# Side-chain choices in a minibinder for TonB

How does a binder hold a site where exposed backbone and oily side chains lie between positively charged lysines? The backbone needs hydrogen-bond partners, the nonpolar groups favor burial, and the charges need water or a counter-charge. This is the problem posed by the energy transducer TonB from Alteromonadales, whose sequence here may represent a single domain.

Target sequence: MKNVILITMLSLVLGACASSDTAQVVDEAPIKYKDLSLKDQRDLVKEYWVVEKRQEPKYPLAAAKKGLSGCVDLIVGINQDGKTSGYKVKNSYPKGVFDNHAAASLKKWKWSATEGNIDRTPVLTSIQLDFMVSGAKNAKEAKSKCGWDYKV

Starting minibinder, 93 residues: MPYNIDKAEEEEKDGITSFYANVEVEDGTKISVLDVSDDFEDFLRKRGYEFSDDNVEFSVDDDNEVFIAIYDDDGNLKIEAFFQFVGAILLLQ

Folding the sequences together gives this model.
Amino acid sequence: MKNVILITMLSLVLGACASSDTAQVVDEAPIKYKDLSLKDQRDLVKEYWVVEKRQEPKYPLAAAKKGLSGCVDLIVGINQDGKTSGYKVKNSYPKGVFDNHAAASLKKWKWSATEGNIDRTPVLTSIQLDFMVSGAKNAKEAKSKCGWDYKV
Amino acid sequence: MPYNIDKAEEEEKDGITSFYANVEVEDGTKISVLDVSDDFEDFLRKRGYEFSDDNVEFSVDDDNEVFIAIYDDDGNLKIEAFFQFVGAILLLQ
């Protein structure tokens, strides 16, 4: 009873959650993710996974018309297939403005396992996605909150 | 206006209305993507389309194509546009 059939039932449960926009992290599996999402461990991700396909996020028009720049800092799971397996918004500025657009982009990313990652070890990593418009009305606050290193 | 989208080609398929245009401008013409979005919204409203500004998003690719997507309140894609700007410099402003 605890065989391949249970794995299939788990897949059906994921399919039954048709709302793909929910902020869910599926990390209950027996396979443990190596947590490399802390600030001093982010550089270690490249020993396991490198980005193969990056998808740029779409910009919400309402935010652009208001002159809003910002960022979303996410904890992201990279599964054994080199795909996004879940995410959590760790921090965002402005709050709630870019979260869904960042998540939608990350769902389309792909990673390649490095030569040293023979086991295709799944990891948690931290990714910040930036949203910038020219002459943003919140430029100083966005720079400060998003940690951008340029003069505004 | 240094461009015109009034001749955009319309296609309806699977509940999605798509608009396409190749827009030729003099080389180096600076075009605001926000202006393109405003012009497209006006174009749609003149044709009787209803939508919320909160449900509009855009992107620009490396080939100077402005993509605009408009969703309903349930998050379903309803309207999209693919406007290729030949010769322009597209500005995110």
């Amino acid at each position: 009873m605890k065989n391949v059939i249970l794995i299939t039932m788990l897949s059906l449960v994921l399919g039954a959650c048709a709302s793909s926009d929910t902020a869910q992290v599926v990390d209950e599996a027996p396979i443990k993710y190596k947590d490399l999402s802390l600030k001093d461990q982010r550089d270690l991700v490249k020993e396991y996974w490198v980005v193969e396909k990056r998808q740029e996020p779409k910009y919400p028009l309402a935010a652009a018309k208001k002159g809003l720049s910002g960022c979303v800092d996410l904890i992201v799971g990279i599964n054994q297939d080199g795909k996004t397996s879940g995410y959590k918004v760790k921090n965002s500025y402005p709050k709630g403005v870019f979260d869904n657009h960042a998540a939608a982009s990350l769902k389309k990313w792909k990673w390649s396992a490095t030569e040293g990652n023979i086991d295709r070890t799944p990891v948690l990593t931290s990714i910040q996605l930036d949203f910038m418009v020219s002459g943003a009305k919140n430029a100083k606050e966005a720079k400060s909150k998003c940690g951008w290193d340029y003069k505004v | 206006m240094p461009y015109n989208i009034d001749k955009a080609e319309e296609e309806e398929k699977d509940g999605i209305t798509s608009f396409y245009a190749n827009v030729e401008v003099e080389d180096g013409t600076k075009i605001s993507v926000l202006d393109v979005s405003d012009d497209f919204e006006d174009f749609l409203r003149k044709r009787g389309y209803e939508f919320s500004d909160d449900n509009v998003e855009f992107s620009v690719d490396d080939d100077n194509e402005v993509f605009i997507a408009i969703y309903d309140d349930d998050g379903n894609l309803k309207i999209e546009a693919f406007f290729q700007f030949v010769g322009a410099i597209l500005l995110l402003q």

All structures and binding outcomes here are computational estimates, and none has been measured.

In the starting model, binder strand 4 pairs with the target backbone: binder Val56 hydrogen-bonds to target Leu61, and binder Phe58 to target Tyr59. Binder helix 1 lies against target Leu61, Ala64 and Lys65, with binder Asp38 and Glu41 both forming salt bridges to that lysine. Each mutant is made from the current lead, the best design so far, which is initially the starting sequence.

## D53F, E57S and F58G

Problem: Would this mutant be predicted to bind better or worse than the current lead?

Solution: Worse. In the lead, binder Phe58 rests against target Tyr59, Leu61 and Ala64, binder Glu57 hydrogen-bonds to target His101, and binder loop residue Asp53 grazes target Ala62. The mutant has no reliable pose. Glycine removes the ring and may loosen the strand, but the three edits cannot be judged separately.

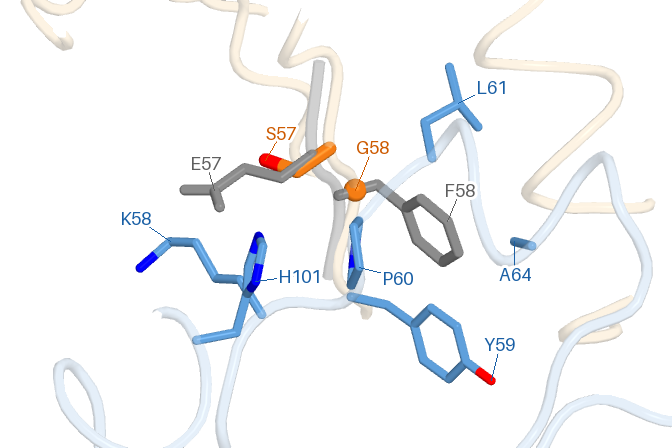
E57S and F58G overlaid on the lead's pose, with old side chains gray, new ones orange, and target residues including Tyr59, Leu61 and His101 blue. Dashes in these pictures mark polar contacts in a single prediction; a bond that most other predictions lack is treated as absent in the text.

## D53E

Problem: Does D53E improve predicted recognition of the target?

Solution: No, it is about the same. The edit lengthens an acidic binder loop residue that only brushes target Ala62. No dependable pose shows a new contact, and the edit is not kept.

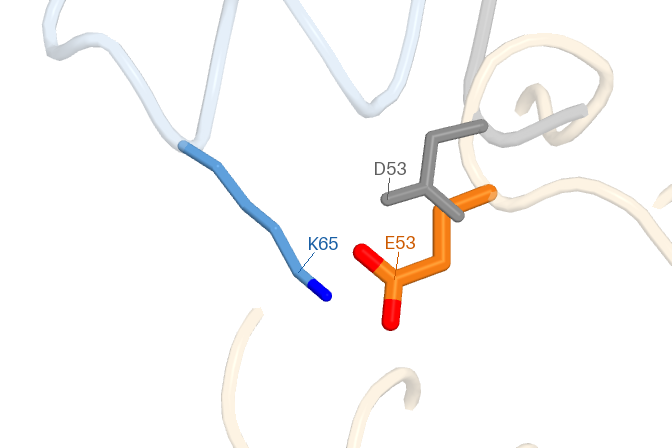
D53E with target Lys65.

## S37Y, F58W and L92Y

Problem: Is predicted binding up, down or flat after these edits?

Solution: Down. Binder Ser37 in helix 1 and Phe58 both touch target Leu61, while binder loop residue Leu92 bonds to the backbone of target Ser134. Larger rings might crowd the target leucine, but the mutant's placement is uncertain and no single edit can be blamed.

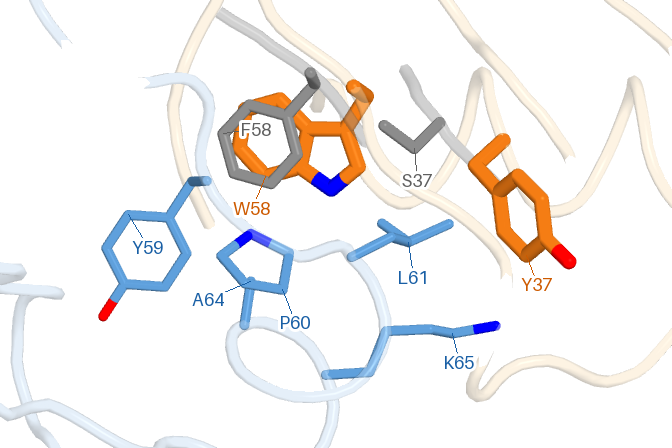
F58W and S37Y with target Tyr59, Leu61, Ala64 and Lys65.

## L34V

Problem: Should the L34V mutant bind better or worse in the model?

Solution: Worse. Binder Leu34 reaches from helix 1 to target Ala64 and Lys65. The new contacts are unresolved, but valine is shorter and less suited to a helix, and either property could account for the loss.

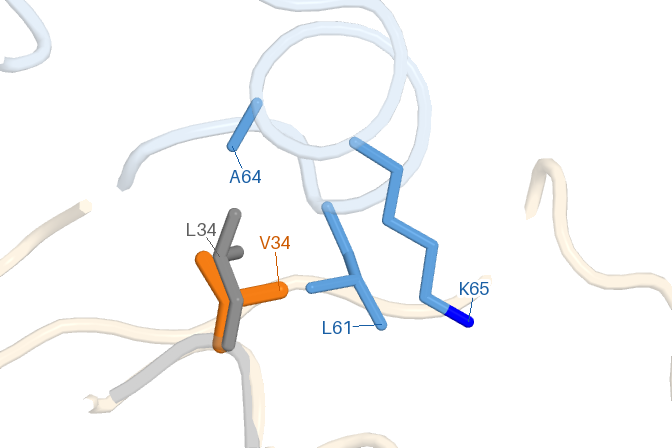
L34V overlaid on the lead's pose, with target Leu61, Ala64 and Lys65.

## L34H

Problem: Does histidine at the same position improve computed recognition?

Solution: No, it worsens. A polar ring is probably a poor substitute for leucine against the methyl group of target Ala64 and the hydrocarbon stem of target Lys65, though no trustworthy pose confirms this.

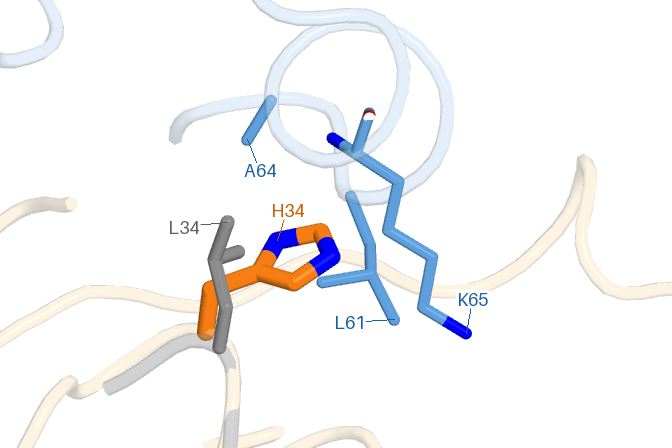
L34H superimposed on the lead's pose, with target Leu61, Ala64 and Lys65.

## D53Y, E57N and F58I

Problem: Up, down or flat: where does modelled binding go?

Solution: Down. The binder loses the loop charge near target Ala62, the glutamate that bonds to target His101, and the ring against target Tyr59. Isoleucine is nonpolar and suits strands, but its shape differs from phenylalanine's. Without a settled pose, the cause remains open.

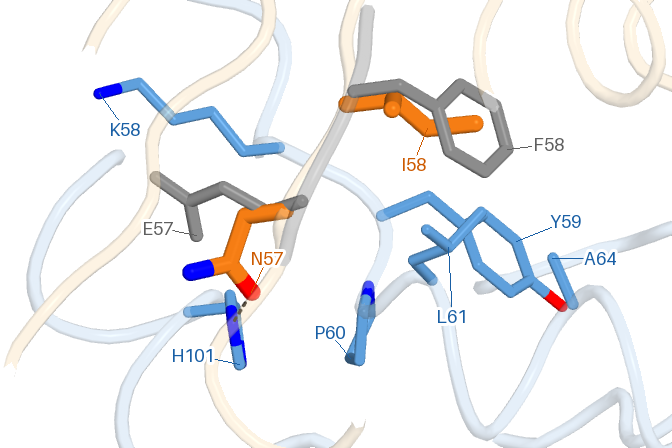
E57N and F58I with target Lys58, Tyr59, Leu61 and His101.

## Q93L

Problem: Is the Q93L mutant expected to bind better or worse?

Solution: Worse. Gln93, at the binder's C terminus, makes only glancing contact with target Ser134, and the mutant cannot be placed reliably. The contacts do not explain this result.

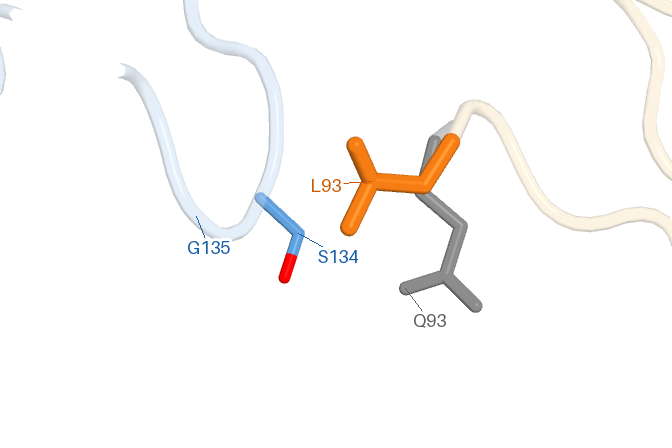
Q93L with target Ser134 and Gly135.

## L92Y

Problem: Does L92Y alone improve predicted recognition?

Solution: No, it is essentially unaffected. Binder Tyr92 retains the backbone hydrogen bond to target Ser134 and adds contact with target Tyr59, with no evident benefit, so it is not kept. This suggests that the earlier loss with S37Y, F58W and L92Y involves at least one of the other two edits.

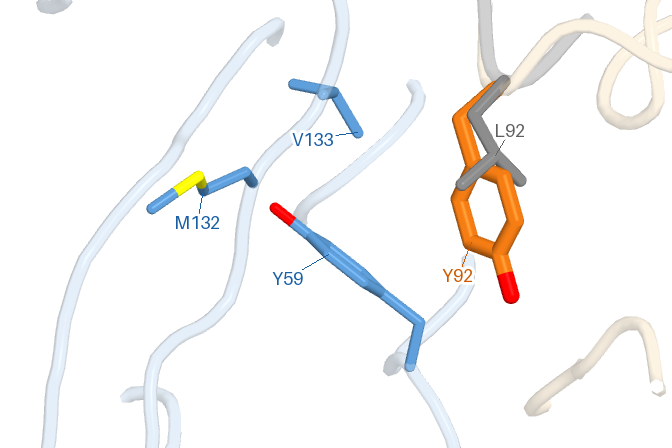
L92Y with target Tyr59, Met132 and Val133.

## L34V, E57R and L92Y

Problem: Is computed binding up, down or flat with this combination?

Solution: Down, with no clear bound arrangement. L34V is already unfavorable alone, while L92Y is neutral. E57R puts a positive charge on binder strand 4 near target Lys58, which may add a penalty that this mutant cannot isolate.

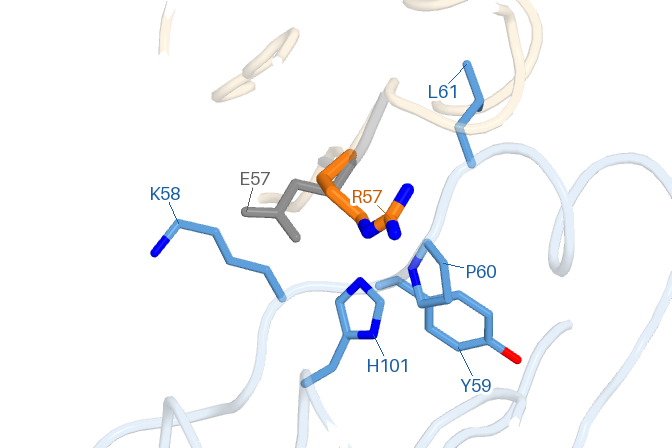
E57R overlaid on the lead's pose, with target Lys58, Tyr59 and His101.

## D54V

Problem: Would the D54V mutant be predicted to bind better or worse?

Solution: Worse. Binder Asp54 only skims target Ala62, and the valine's position is uncertain, so contacts offer little explanation. Aspartate may support a loop shape that branched valine does not.

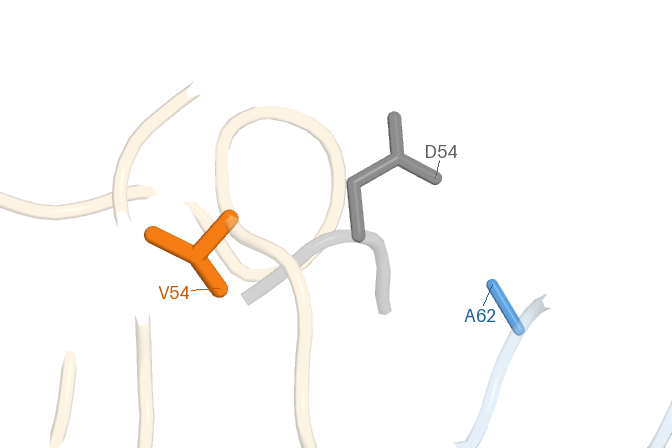
D54V laid onto the lead's pose, with target Ala62.

## E41L

Problem: Does E41L improve modelled recognition of the target?

Solution: Yes, by a large margin. Binder Glu41 in helix 1 forms a salt bridge with target Lys65, whereas Leu41 settles against target Leu61. Burying nonpolar surface probably pays more than an exposed ion pair, especially since binder Asp38 already offers the lysine a partner. This mutant becomes the current lead.

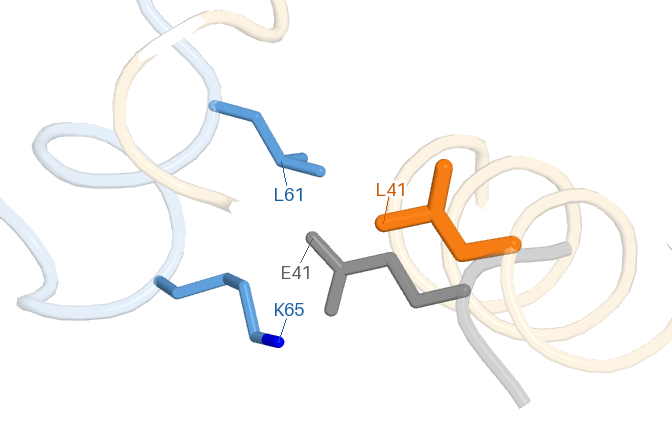
E41L with target Leu61 and Lys65.

## D53E on the E41L background

Problem: Up, down or flat: predicted binding after D53E in this setting?

Solution: Up. Binder Asp53 has no persistent target contact, but the longer Glu53 forms a salt bridge with target Lys65. The same edit is neutral in the starting design, so removing binder Glu41 may have freed the lysine or steadied the complex. D53E joins the current lead.

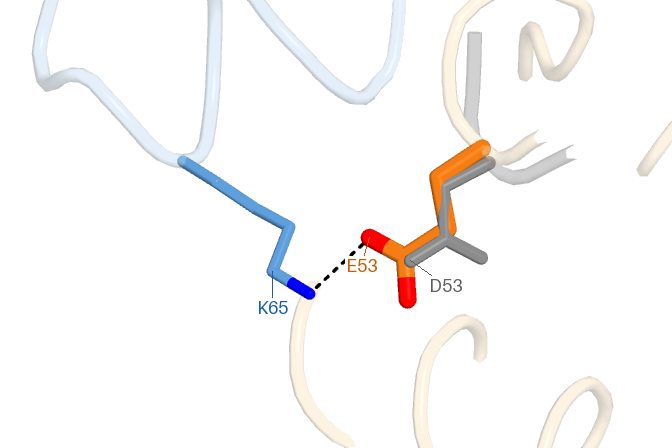
D53E beside target Lys65.

## F58M

Problem: Should the F58M mutant bind better or worse in the model?

Solution: Worse. Binder Met58 preserves the backbone bond to target Tyr59 and the packing against target Tyr59 and Leu61, but loses target Ala64. Binder Leu92 gains contact with target Tyr59, without making up the difference. A flexible chain seems to fill this space less well than the flat ring.

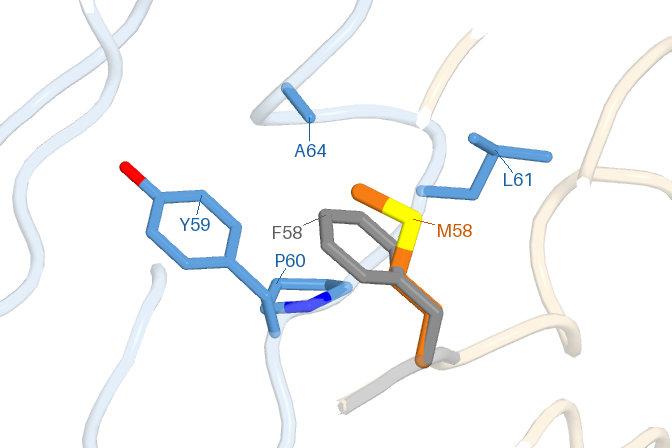
F58M with target Tyr59, Pro60, Leu61 and Ala64.

## S37V

Problem: Does S37V improve computed recognition?

Solution: Yes, it improves. Both serine and valine touch target Leu61 from binder helix 1, but valine presents a nonpolar surface that probably matches leucine better. Elsewhere, binder Glu57 gains packing against target His101, and binder Ala69 against target Lys58. S37V is carried forward.

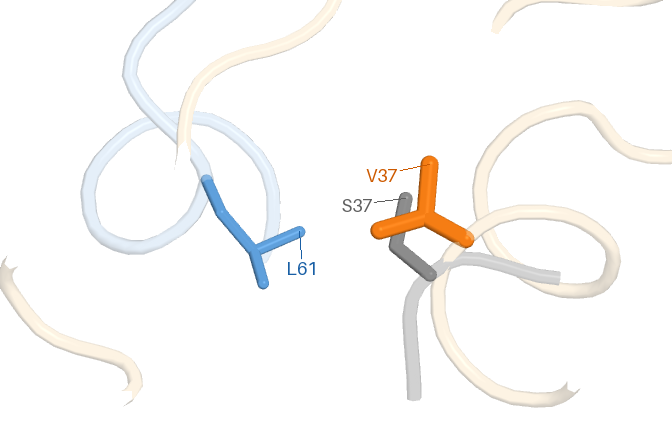
S37V with target Leu61.

## T17I, F67L and L92I

Problem: Is expected binding up, down or flat after these edits?

Solution: Up. Binder Ile92 keeps the backbone bond to target Ser134 and adds packing against target Val133. On binder strand 5, Leu67 gives up phenylalanine's contact with target Lys58, while position 17 on strand 2 has no lasting target contact before or after. The new packing is a plausible contributor, but no edit is tested alone. All three enter the current lead.

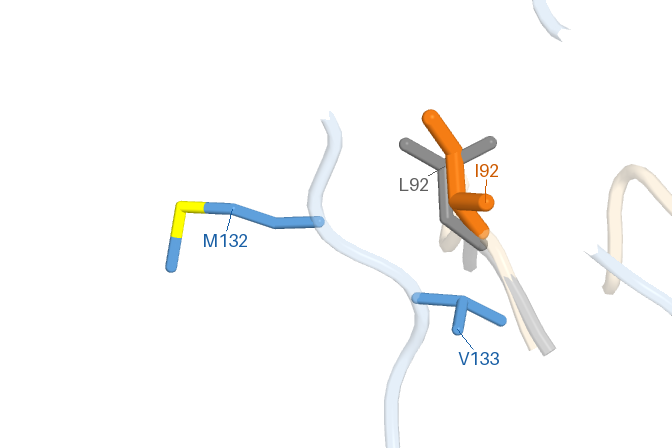
L92I with target Met132 and Val133.

## F58Q

Problem: Would the F58Q mutant be predicted to bind better or worse?

Solution: Far worse, and no convincing pose emerges. Binder Phe58 covers target Tyr59, Leu61 and Ala64. Glutamine would bring an amide into that largely nonpolar patch, probably sacrificing both packing and hydrogen bonds to water.

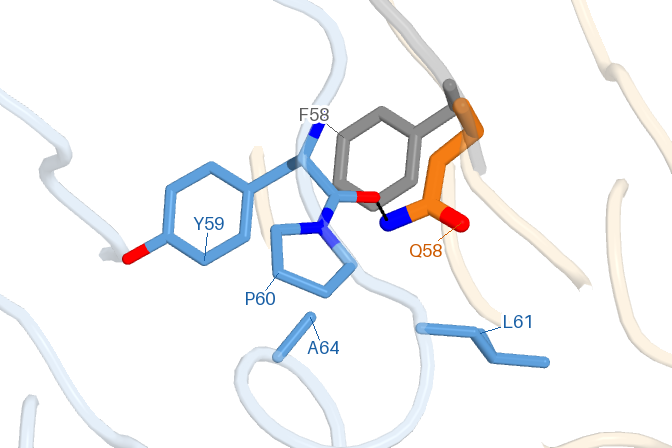
F58Q with target Tyr59, Pro60, Leu61 and Ala64.

## F83L

Problem: Does F83L improve modelled recognition?

Solution: No, it stays about the same. Neither side chain at this position on binder strand 6 makes sustained contact with the target, which fits the neutral result. The current lead keeps Phe83.

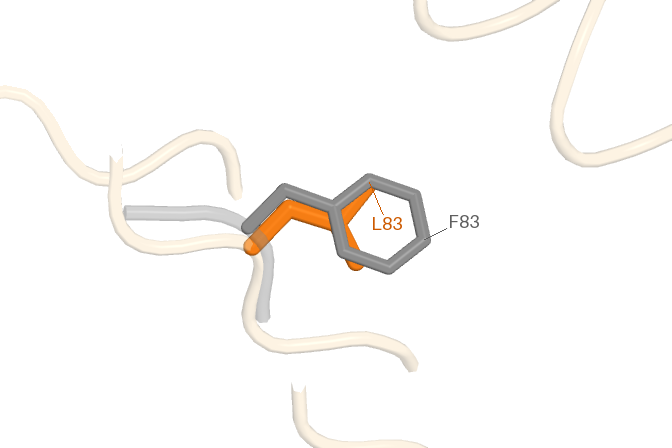
F83L, with no target residue near enough to draw.

## E57R

Problem: Up, down or flat: predicted binding after E57R alone?

Solution: Down. Binder Arg57 still touches target Lys58 and His101 and also reaches target Tyr59 and Pro60, but glutamate's hydrogen bond to the histidine is gone. That loss, together with positive charge beside the lysine, probably outweighs the wider contact. The edit is not kept.

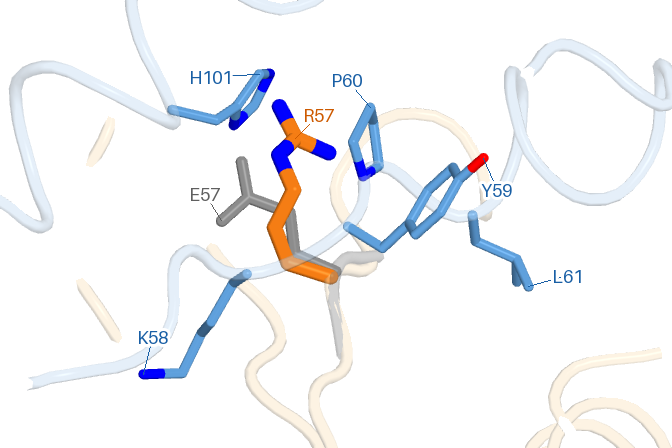
E57R with target Lys58, Tyr59, Pro60 and His101.

## T17I, S37V, E41L, D53E, F67L and L92I together

The top-ranked design carries these six edits. It has a confidently modelled interface and is predicted to bind far better than the start.

Final sequence: MPYNIDKAEEEEKDGIISFYANVEVEDGTKISVLDVVDDFLDFLRKRGYEFSEDNVEFSVDDDNEVLIAIYDDDGNLKIEAFFQFVGAILLIQ

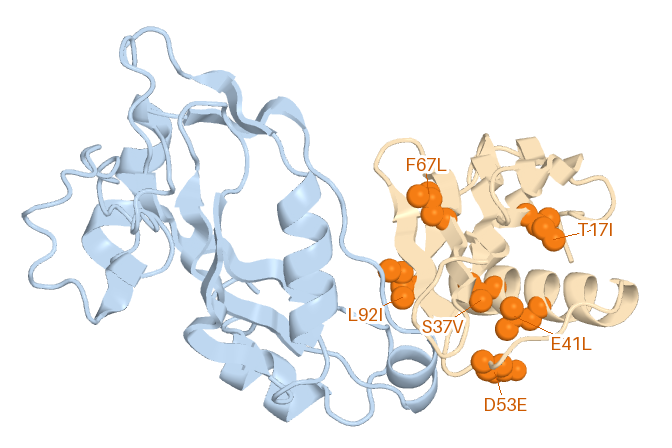
The whole final complex, with the target pale blue, the binder pale orange, and side chains that differ from the start as orange spheres.

The predictions favor a binder that pairs strand 4 with the backbone of target Tyr59 and Leu61, then surrounds that leucine with nonpolar side chains: binder Val37, Leu41, Val56 and Phe58. Leucine at binder position 41 brings the largest predicted gain. Phenylalanine is preferred over methionine and especially glutamine at position 58, and leucine over valine or histidine at position 34, facing target Ala64.

Around this patch, the models favor well-placed acids: binder Asp38 and Glu53 for target Lys65, and binder Glu57 for target Lys58 and His101. Binder position 92 holds target Ser134 through its backbone and accepts several side chains, with isoleucine in the best combination.

The predictions argue against shrinking the nonpolar side chains at binder positions 34 and 58 or making them polar, reversing the charge at 57, and putting valine at 54 or leucine at 93. They favor matching each side chain to the chemistry it faces over simply touching more of the target.